Side-chain changes in an antibody Fv modelled against a bacterial cupin

The site on this bacterial cupin domain-containing protein poses a problem of mixed chemistry. It is built mostly from loops, where prolines and other nonpolar residues lie among histidines, threonines and a glutamate. A binder has to cover the greasy surfaces while making up for the water that polar groups lose on burial.

Target sequence: MSASIFTHLDDNHPGPWNPHPAFTGVSLKATLCGADTNNAFSAHLVRIDPGCVIGMHTHETQCELHEVAEGSGQCVLAGEVLDYAPGVSAVMPVGAAHEVRAGKNGLKILAKFVPPLV

Starting antibody Fv: VH: EVQLVESGGGLVKPGGSLRLSCAASGFTFSNSVMNWVRQAPGKGLEWVGRIKIKRLNYPTDYAAPVKGRFTISRDDSKNTLYLQMNSLKSEDTAVYYCTTPIDSFYIPDALYYWGQGTLVTVSS VL: QSVLTQPPSVSGAPGQRVTISCTGSSSSSISRFPVYWYQQLPGTAPKLIIYGNSARPSGVPDRFSASKSGPSASLAITGLQAEDEADYYCQSLDDSGTLIRVFGTGTKVTVL

All structures and binding effects here are computed, and none has been measured. Binder residues carry H: for the heavy chain or L: for the light chain, while target residues have no prefix. Numbering runs sequentially along each chain and follows no antibody scheme. Each mutant is made from, and compared with, the best design so far, called the baseline.

The first mutant is L:R101I, in CDR-L3, where L:Arg101 forms a salt bridge with the target's Glu60. It is predicted to bind worse, and the starting design remains the baseline. The mutant complex cannot be modelled with confidence, so its contacts are unknown. Isoleucine offers neither charge nor hydrogen bonds to a carboxylate, which makes loss of the salt bridge the likely cost.

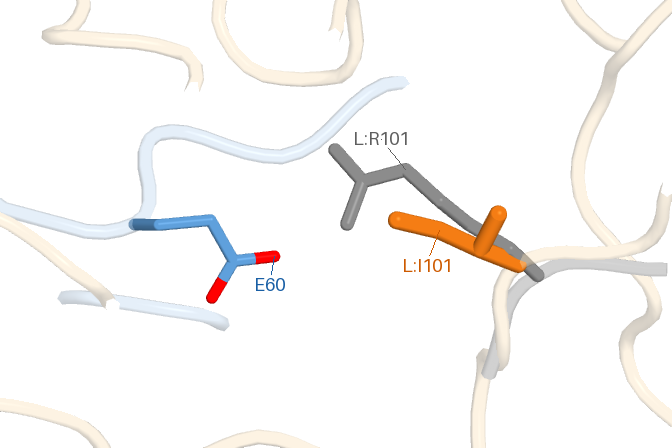
L:R101I beside Glu60, with the old side chain in gray, the new one in orange and the target residue in blue. Here and below, any dashes link polar atoms that lie close in one sampled model; a bond that most other predictions lack is treated as absent in the text.

H:R50G removes the side chain of a CDR-H2 arginine that also makes a salt bridge with Glu60. Predicted binding is about the same, and the mutation is not kept. H:Gly50 has no lasting contact with the target. This salt bridge appears dispensable, so two arginines paired with one glutamate need not contribute equally, although the contacts do not show why.

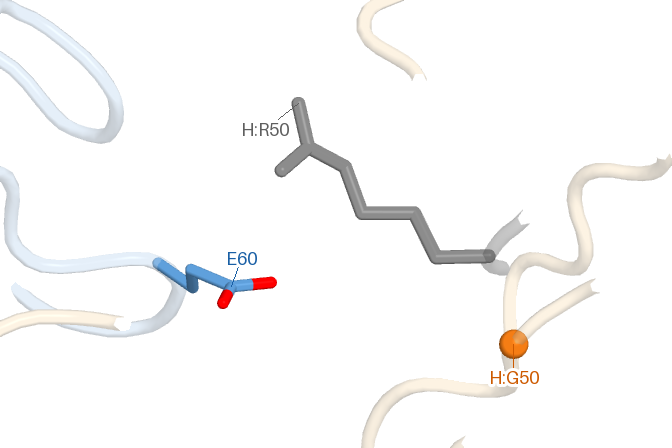
The H:R50G position, shown with target Glu60.

H:Y106F + L:R101N takes the hydroxyl from a CDR-H3 tyrosine lying against Pro21 and Leu28, and replaces the light-chain partner of Glu60 with a short amide. The calculation disfavors the pair. No reliable pose emerges. Losing L:Arg101 could account for the result, and the effect of the tyrosine hydroxyl cannot be separated from it.

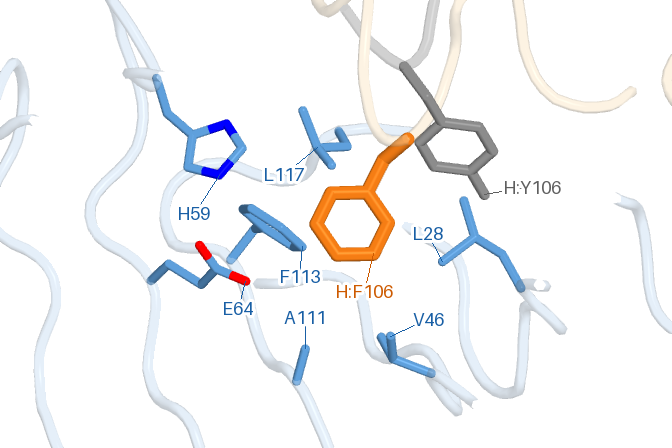
H:Y106F among target residues including Leu28, Val46, His59 and Phe113.

In H:D103Y + L:R101Q, a CDR-H3 aspartate that hydrogen-bonds to Thr61 becomes a bulky aromatic, and the arginine paired with Glu60 becomes glutamine. This mutant ranks lower than the baseline, and its placement on the target is uncertain. Glutamine can donate hydrogen bonds but lacks the charge and reach of arginine, a plausible weakness here. The new tyrosine may add a cost of its own.

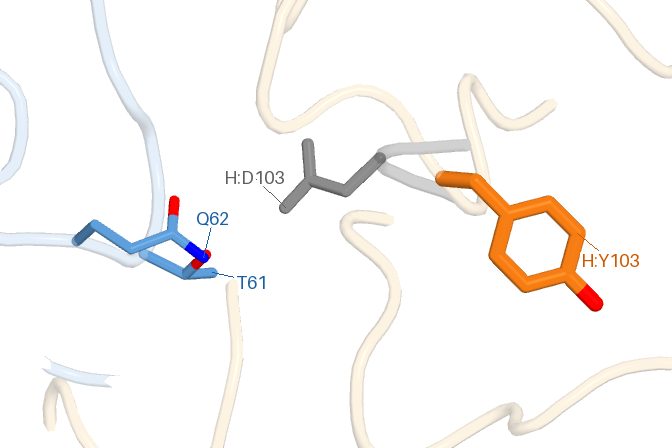
H:D103Y near Thr61 and Gln62, with the mutant laid onto the earlier design's pose.

L:R101G removes the light-chain arginine's side chain altogether, along with its means of pairing with Glu60. The mutant is predicted to bind more weakly and gives no trustworthy pose. Isoleucine, asparagine, glutamine and glycine have now all appeared here in lower-ranking mutants, with isoleucine and glycine tested alone. They differ in size and polarity but are all neutral, which points to the missing positive charge.

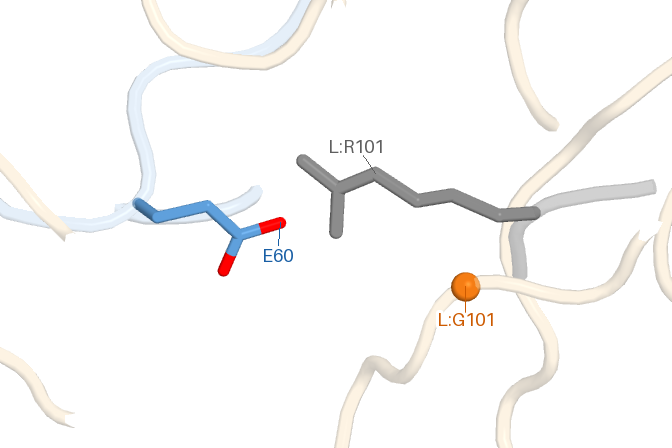
L:R101G and the target's Glu60.

H:P108K puts lysine in place of a CDR-H3 proline that rests against His59. The change is predicted to diminish binding, so the starting design still stands. The model is too uncertain to assign contacts to the lysine. Proline restricts the backbone and may help shape this loop, a role that a flexible, charged residue would fill poorly.

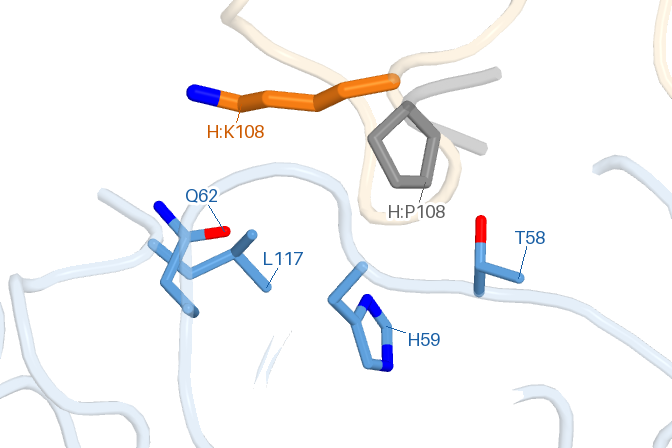
H:P108K with Thr58, His59, Gln62 and Leu117 of the target.

H:I102V trims one carbon from a CDR-H3 residue that has no persistent target contact. The mutant is predicted to bind better and becomes the baseline. H:Val102 makes no regular contact either, and the one new feature is that H:Asp109 now sits close to Glu60, a pairing of like charges. The contacts do not explain the gain, though a subtle change in how the loop settles is possible.

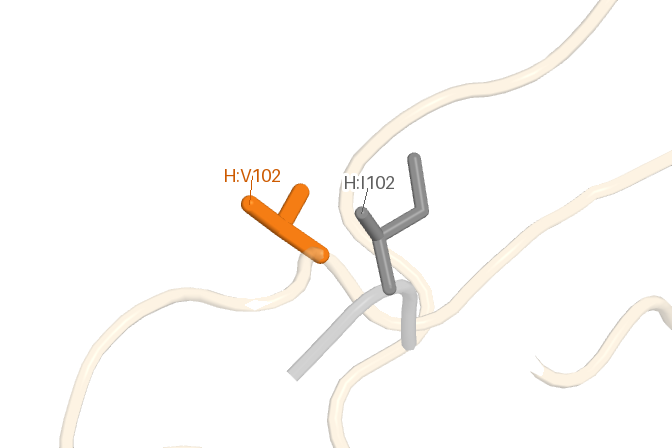
H:I102V, with no target residue close enough to be drawn.

H:D109N converts that CDR-H3 aspartate, with its negative charge close to Glu60, into an amide. The calculation favors it, and it joins H:I102V in the baseline. H:Asn109 forms a hydrogen bond to Glu60. Asparagine is nearly the same size as aspartate but is neutral and carries a donor group, so the gain probably comes from turning a repulsion into an attraction with little change of shape.

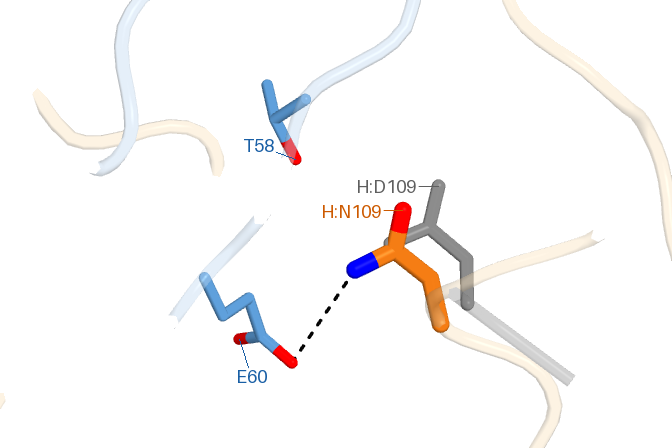
H:D109N alongside target Thr58 and Glu60.

H:F105P replaces a CDR-H3 phenylalanine whose ring contacts Leu28, His44 and Leu117. The mutant ranks lower and is set aside. H:Pro105 lies against Leu117 and Val118. Elsewhere, L:Pro34 gains packing against Met56, while L:Ala55 loses its contact with Pro21. On this baseline, the new contacts apparently fail to repay the loss of the aromatic ring's packing and the CDR-L2 contact.

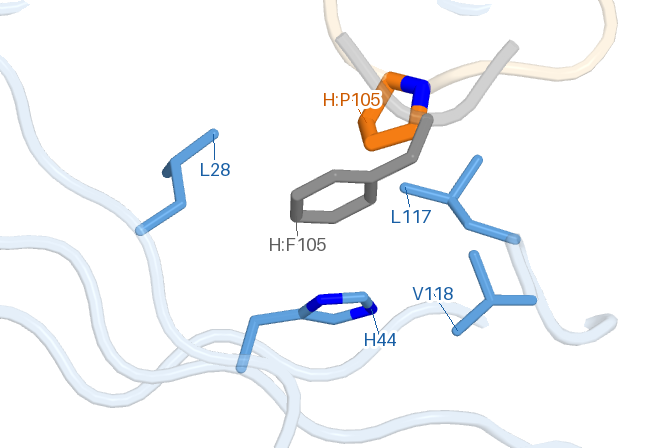
H:F105P with Leu28, His44, Leu117 and Val118.

L:P34L + L:S54K alters two light-chain loops. L:Pro34 in CDR-L1 only grazes Met56 in the current baseline, and L:Ser54 in CDR-L2 has no consistent partner on the target. Together the mutations are predicted to boost binding, and both are carried forward. L:Leu34 meets Phe23, and L:Lys54 lies against Ala22. Leucine suits an aromatic neighbor, and the long hydrocarbon stem of lysine can reach surface that serine cannot. Better coverage of this target loop is the likely benefit, but neither mutation is tested alone.

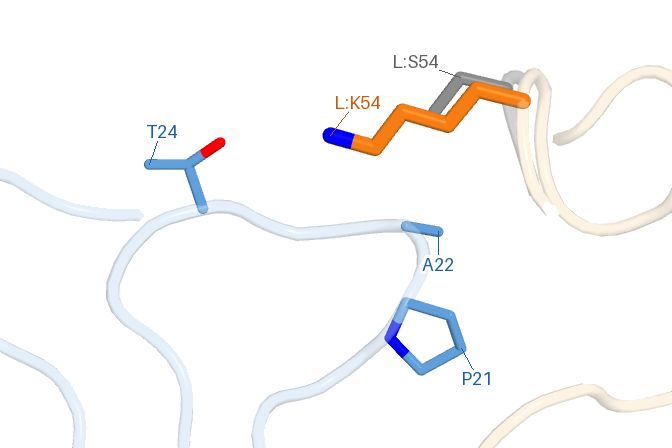
L:S54K next to target Pro21, Ala22 and Thr24.

H:L56A shortens a CDR-H2 leucine that sits against Val94. The mutant is predicted to bind far more weakly and is dropped. It has no dependable pose to inspect. The methyl group of alanine probably cannot span the distance to Val94, and the size of the penalty suggests that this hydrophobic contact helps anchor the Fv.

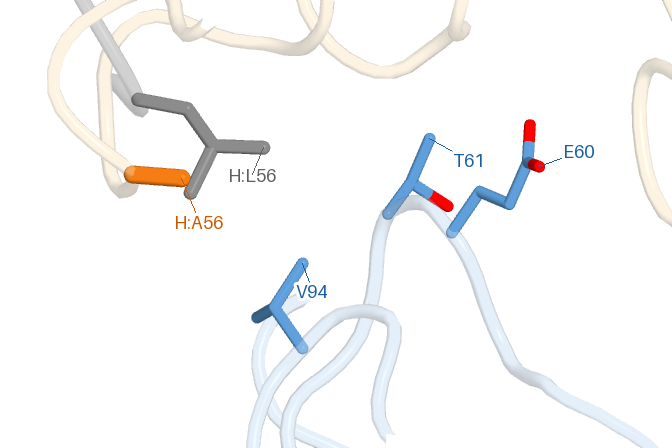
H:L56A, drawn with Glu60, Thr61 and Val94.

L:Y51D + L:L99R introduces charges at two packing positions, a framework tyrosine against Pro21 and a CDR-L3 leucine against Ala97. The pair is strongly disfavored by the calculation. L:Asp51 makes only a glancing contact with Ala22, and L:Arg99 leans on Thr58. Both original contacts are gone, and charged groups are costly to strip of water near nonpolar surface. Either mutation, or both, could be responsible.

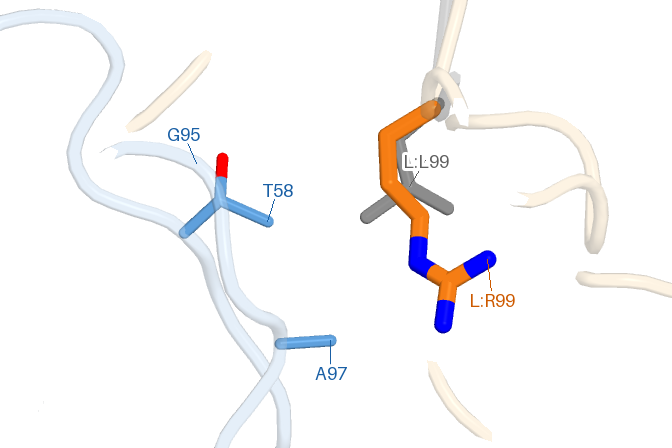
L:L99R near Thr58, Gly95 and Ala97 of the target.

L:R32L changes a CDR-L1 arginine that has a backbone-to-backbone hydrogen bond with Met56 in the starting design but only brushes it in the baseline. The mutant is predicted to bind worse. Leucine touches Met56 just as lightly, so the contacts leave the result unexplained. An effect of the lost charge, or of exposing a greasy side chain, is possible.

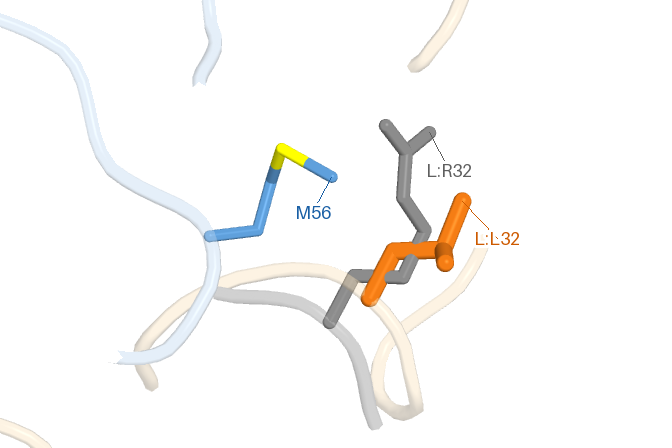
L:R32L and the target's Met56.

H:S104G removes a small CDR-H3 side chain in marginal contact with Leu117. The mutant ranks about level with the baseline, and serine stays. H:Gly104 skims Leu117 and Val118, while neighboring H:Phe105 loses its packing against Phe113. The serine side chain seems to contribute little.

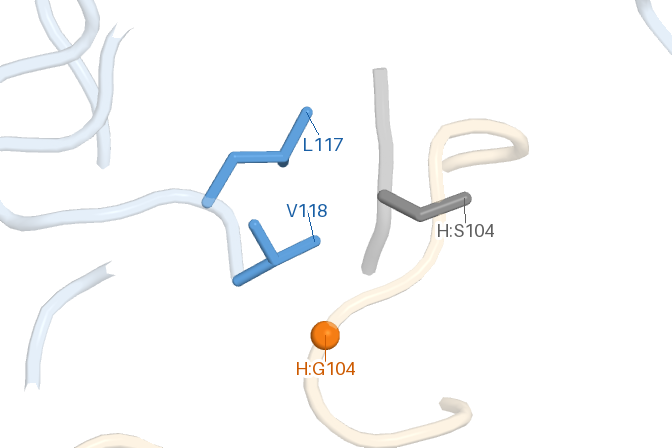
H:S104G near Leu117 and Val118, with the old binder laid onto the new pose.

H:F105P is now made on the baseline that includes L:P34L + L:S54K, where the phenylalanine contacts Leu28, Val46, Phe113 and Leu117. The mutant is predicted to bind far more tightly and becomes the baseline. H:Pro105 makes a backbone hydrogen bond to His20 and nestles against His44, Leu117 and Val118. H:Tyr106 gains contact with His20 and H:Leu56 with Thr61, and the hydrogen bond from H:Asn109 to Glu60, which had lapsed, returns. L:Phe33 loses contact with Ala97.

The same mutation ranked lower before, and the two backgrounds differ only by the light-chain pair. A reasonable inference is that this pair seats the Fv so that a proline-stiffened CDR-H3 can engage more of the target. The value of a mutation can depend on residues in the other chain.

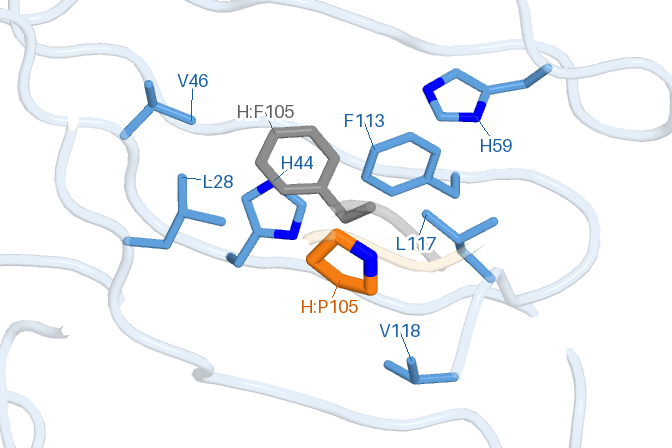
H:F105P among target residues including Leu28, His44, Phe113, Leu117 and Val118.

H:I53T places a smaller, polar side chain in CDR-H2, where isoleucine presses against Thr61. The mutation is predicted to diminish binding and is not kept. H:Thr53 hardly reaches Thr61. Hydrogen bonds between H:Asp103 and His59 and between H:Asn109 and Glu60 disappear, as does the contact of H:Pro105 with His44. The bulk of isoleucine may brace the target loop against CDR-H3, which would explain losses so far from the mutation.

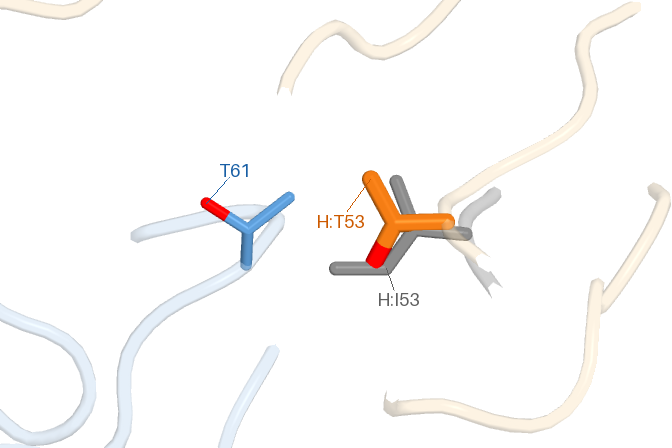
H:I53T beside target Thr61.

The best design overall is H:I102V + H:F105P + H:D109N + L:P34L + L:S54K. It ranks far higher than the starting Fv, and its interface is modelled with confidence.

Final sequence: VH: EVQLVESGGGLVKPGGSLRLSCAASGFTFSNSVMNWVRQAPGKGLEWVGRIKIKRLNYPTDYAAPVKGRFTISRDDSKNTLYLQMNSLKSEDTAVYYCTTPVDSPYIPNALYYWGQGTLVTVSS VL: QSVLTQPPSVSGAPGQRVTISCTGSSSSSISRFLVYWYQQLPGTAPKLIIYGNKARPSGVPDRFSASKSGPSASLAITGLQAEDEADYYCQSLDDSGTLIRVFGTGTKVTVL

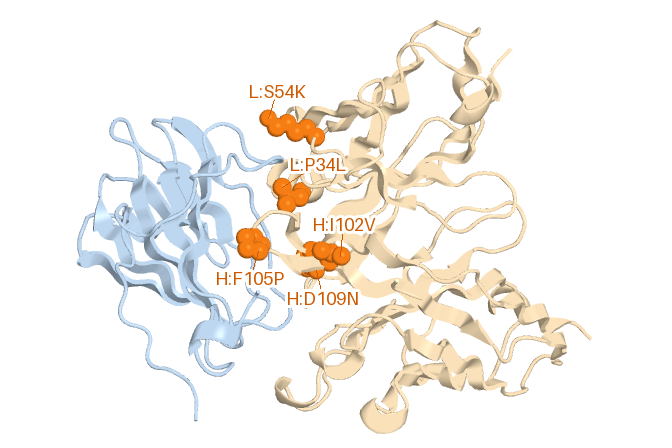
The whole final complex, with the target in pale blue, the binder in pale orange and side chains that differ from the start as orange spheres.

Against this target, the predictions favor positive charge and hydrogen-bond donors around Glu60. Arginine is preferred at L:101, and neutral asparagine at H:109, where it bonds to both Thr58 and Glu60 in the final model. H:Lys52 also reaches the Glu60 backbone, though it is untested, and the salt bridge from H:Arg50 appears dispensable in the starting design. Beside this polar center, the calculation favors full-sized aliphatic side chains, with H:Ile53 on Thr61 and especially H:Leu56 on Val94.

The other main surface is the target loop from Asn18 to Thr24. In the favored design, H:Tyr106 and L:Tyr51 cover Pro21, L:Leu34 meets Phe23, and L:Lys54 lies on Ala22 while hydrogen-bonding to Thr24. Proline at H:105 links His20 with Leu117 and Val118, but it is favored only in the background containing L:Leu34 and L:Lys54.

The predictions argue against neutralizing L:Arg101, leaving an acid at H:109, shrinking H:Ile53 or H:Leu56, and replacing L:Tyr51 and L:Leu99 together with charged residues. They also prefer proline to lysine at H:108, arginine to leucine at L:32, and valine to isoleucine at H:102, for reasons that direct contacts do not settle.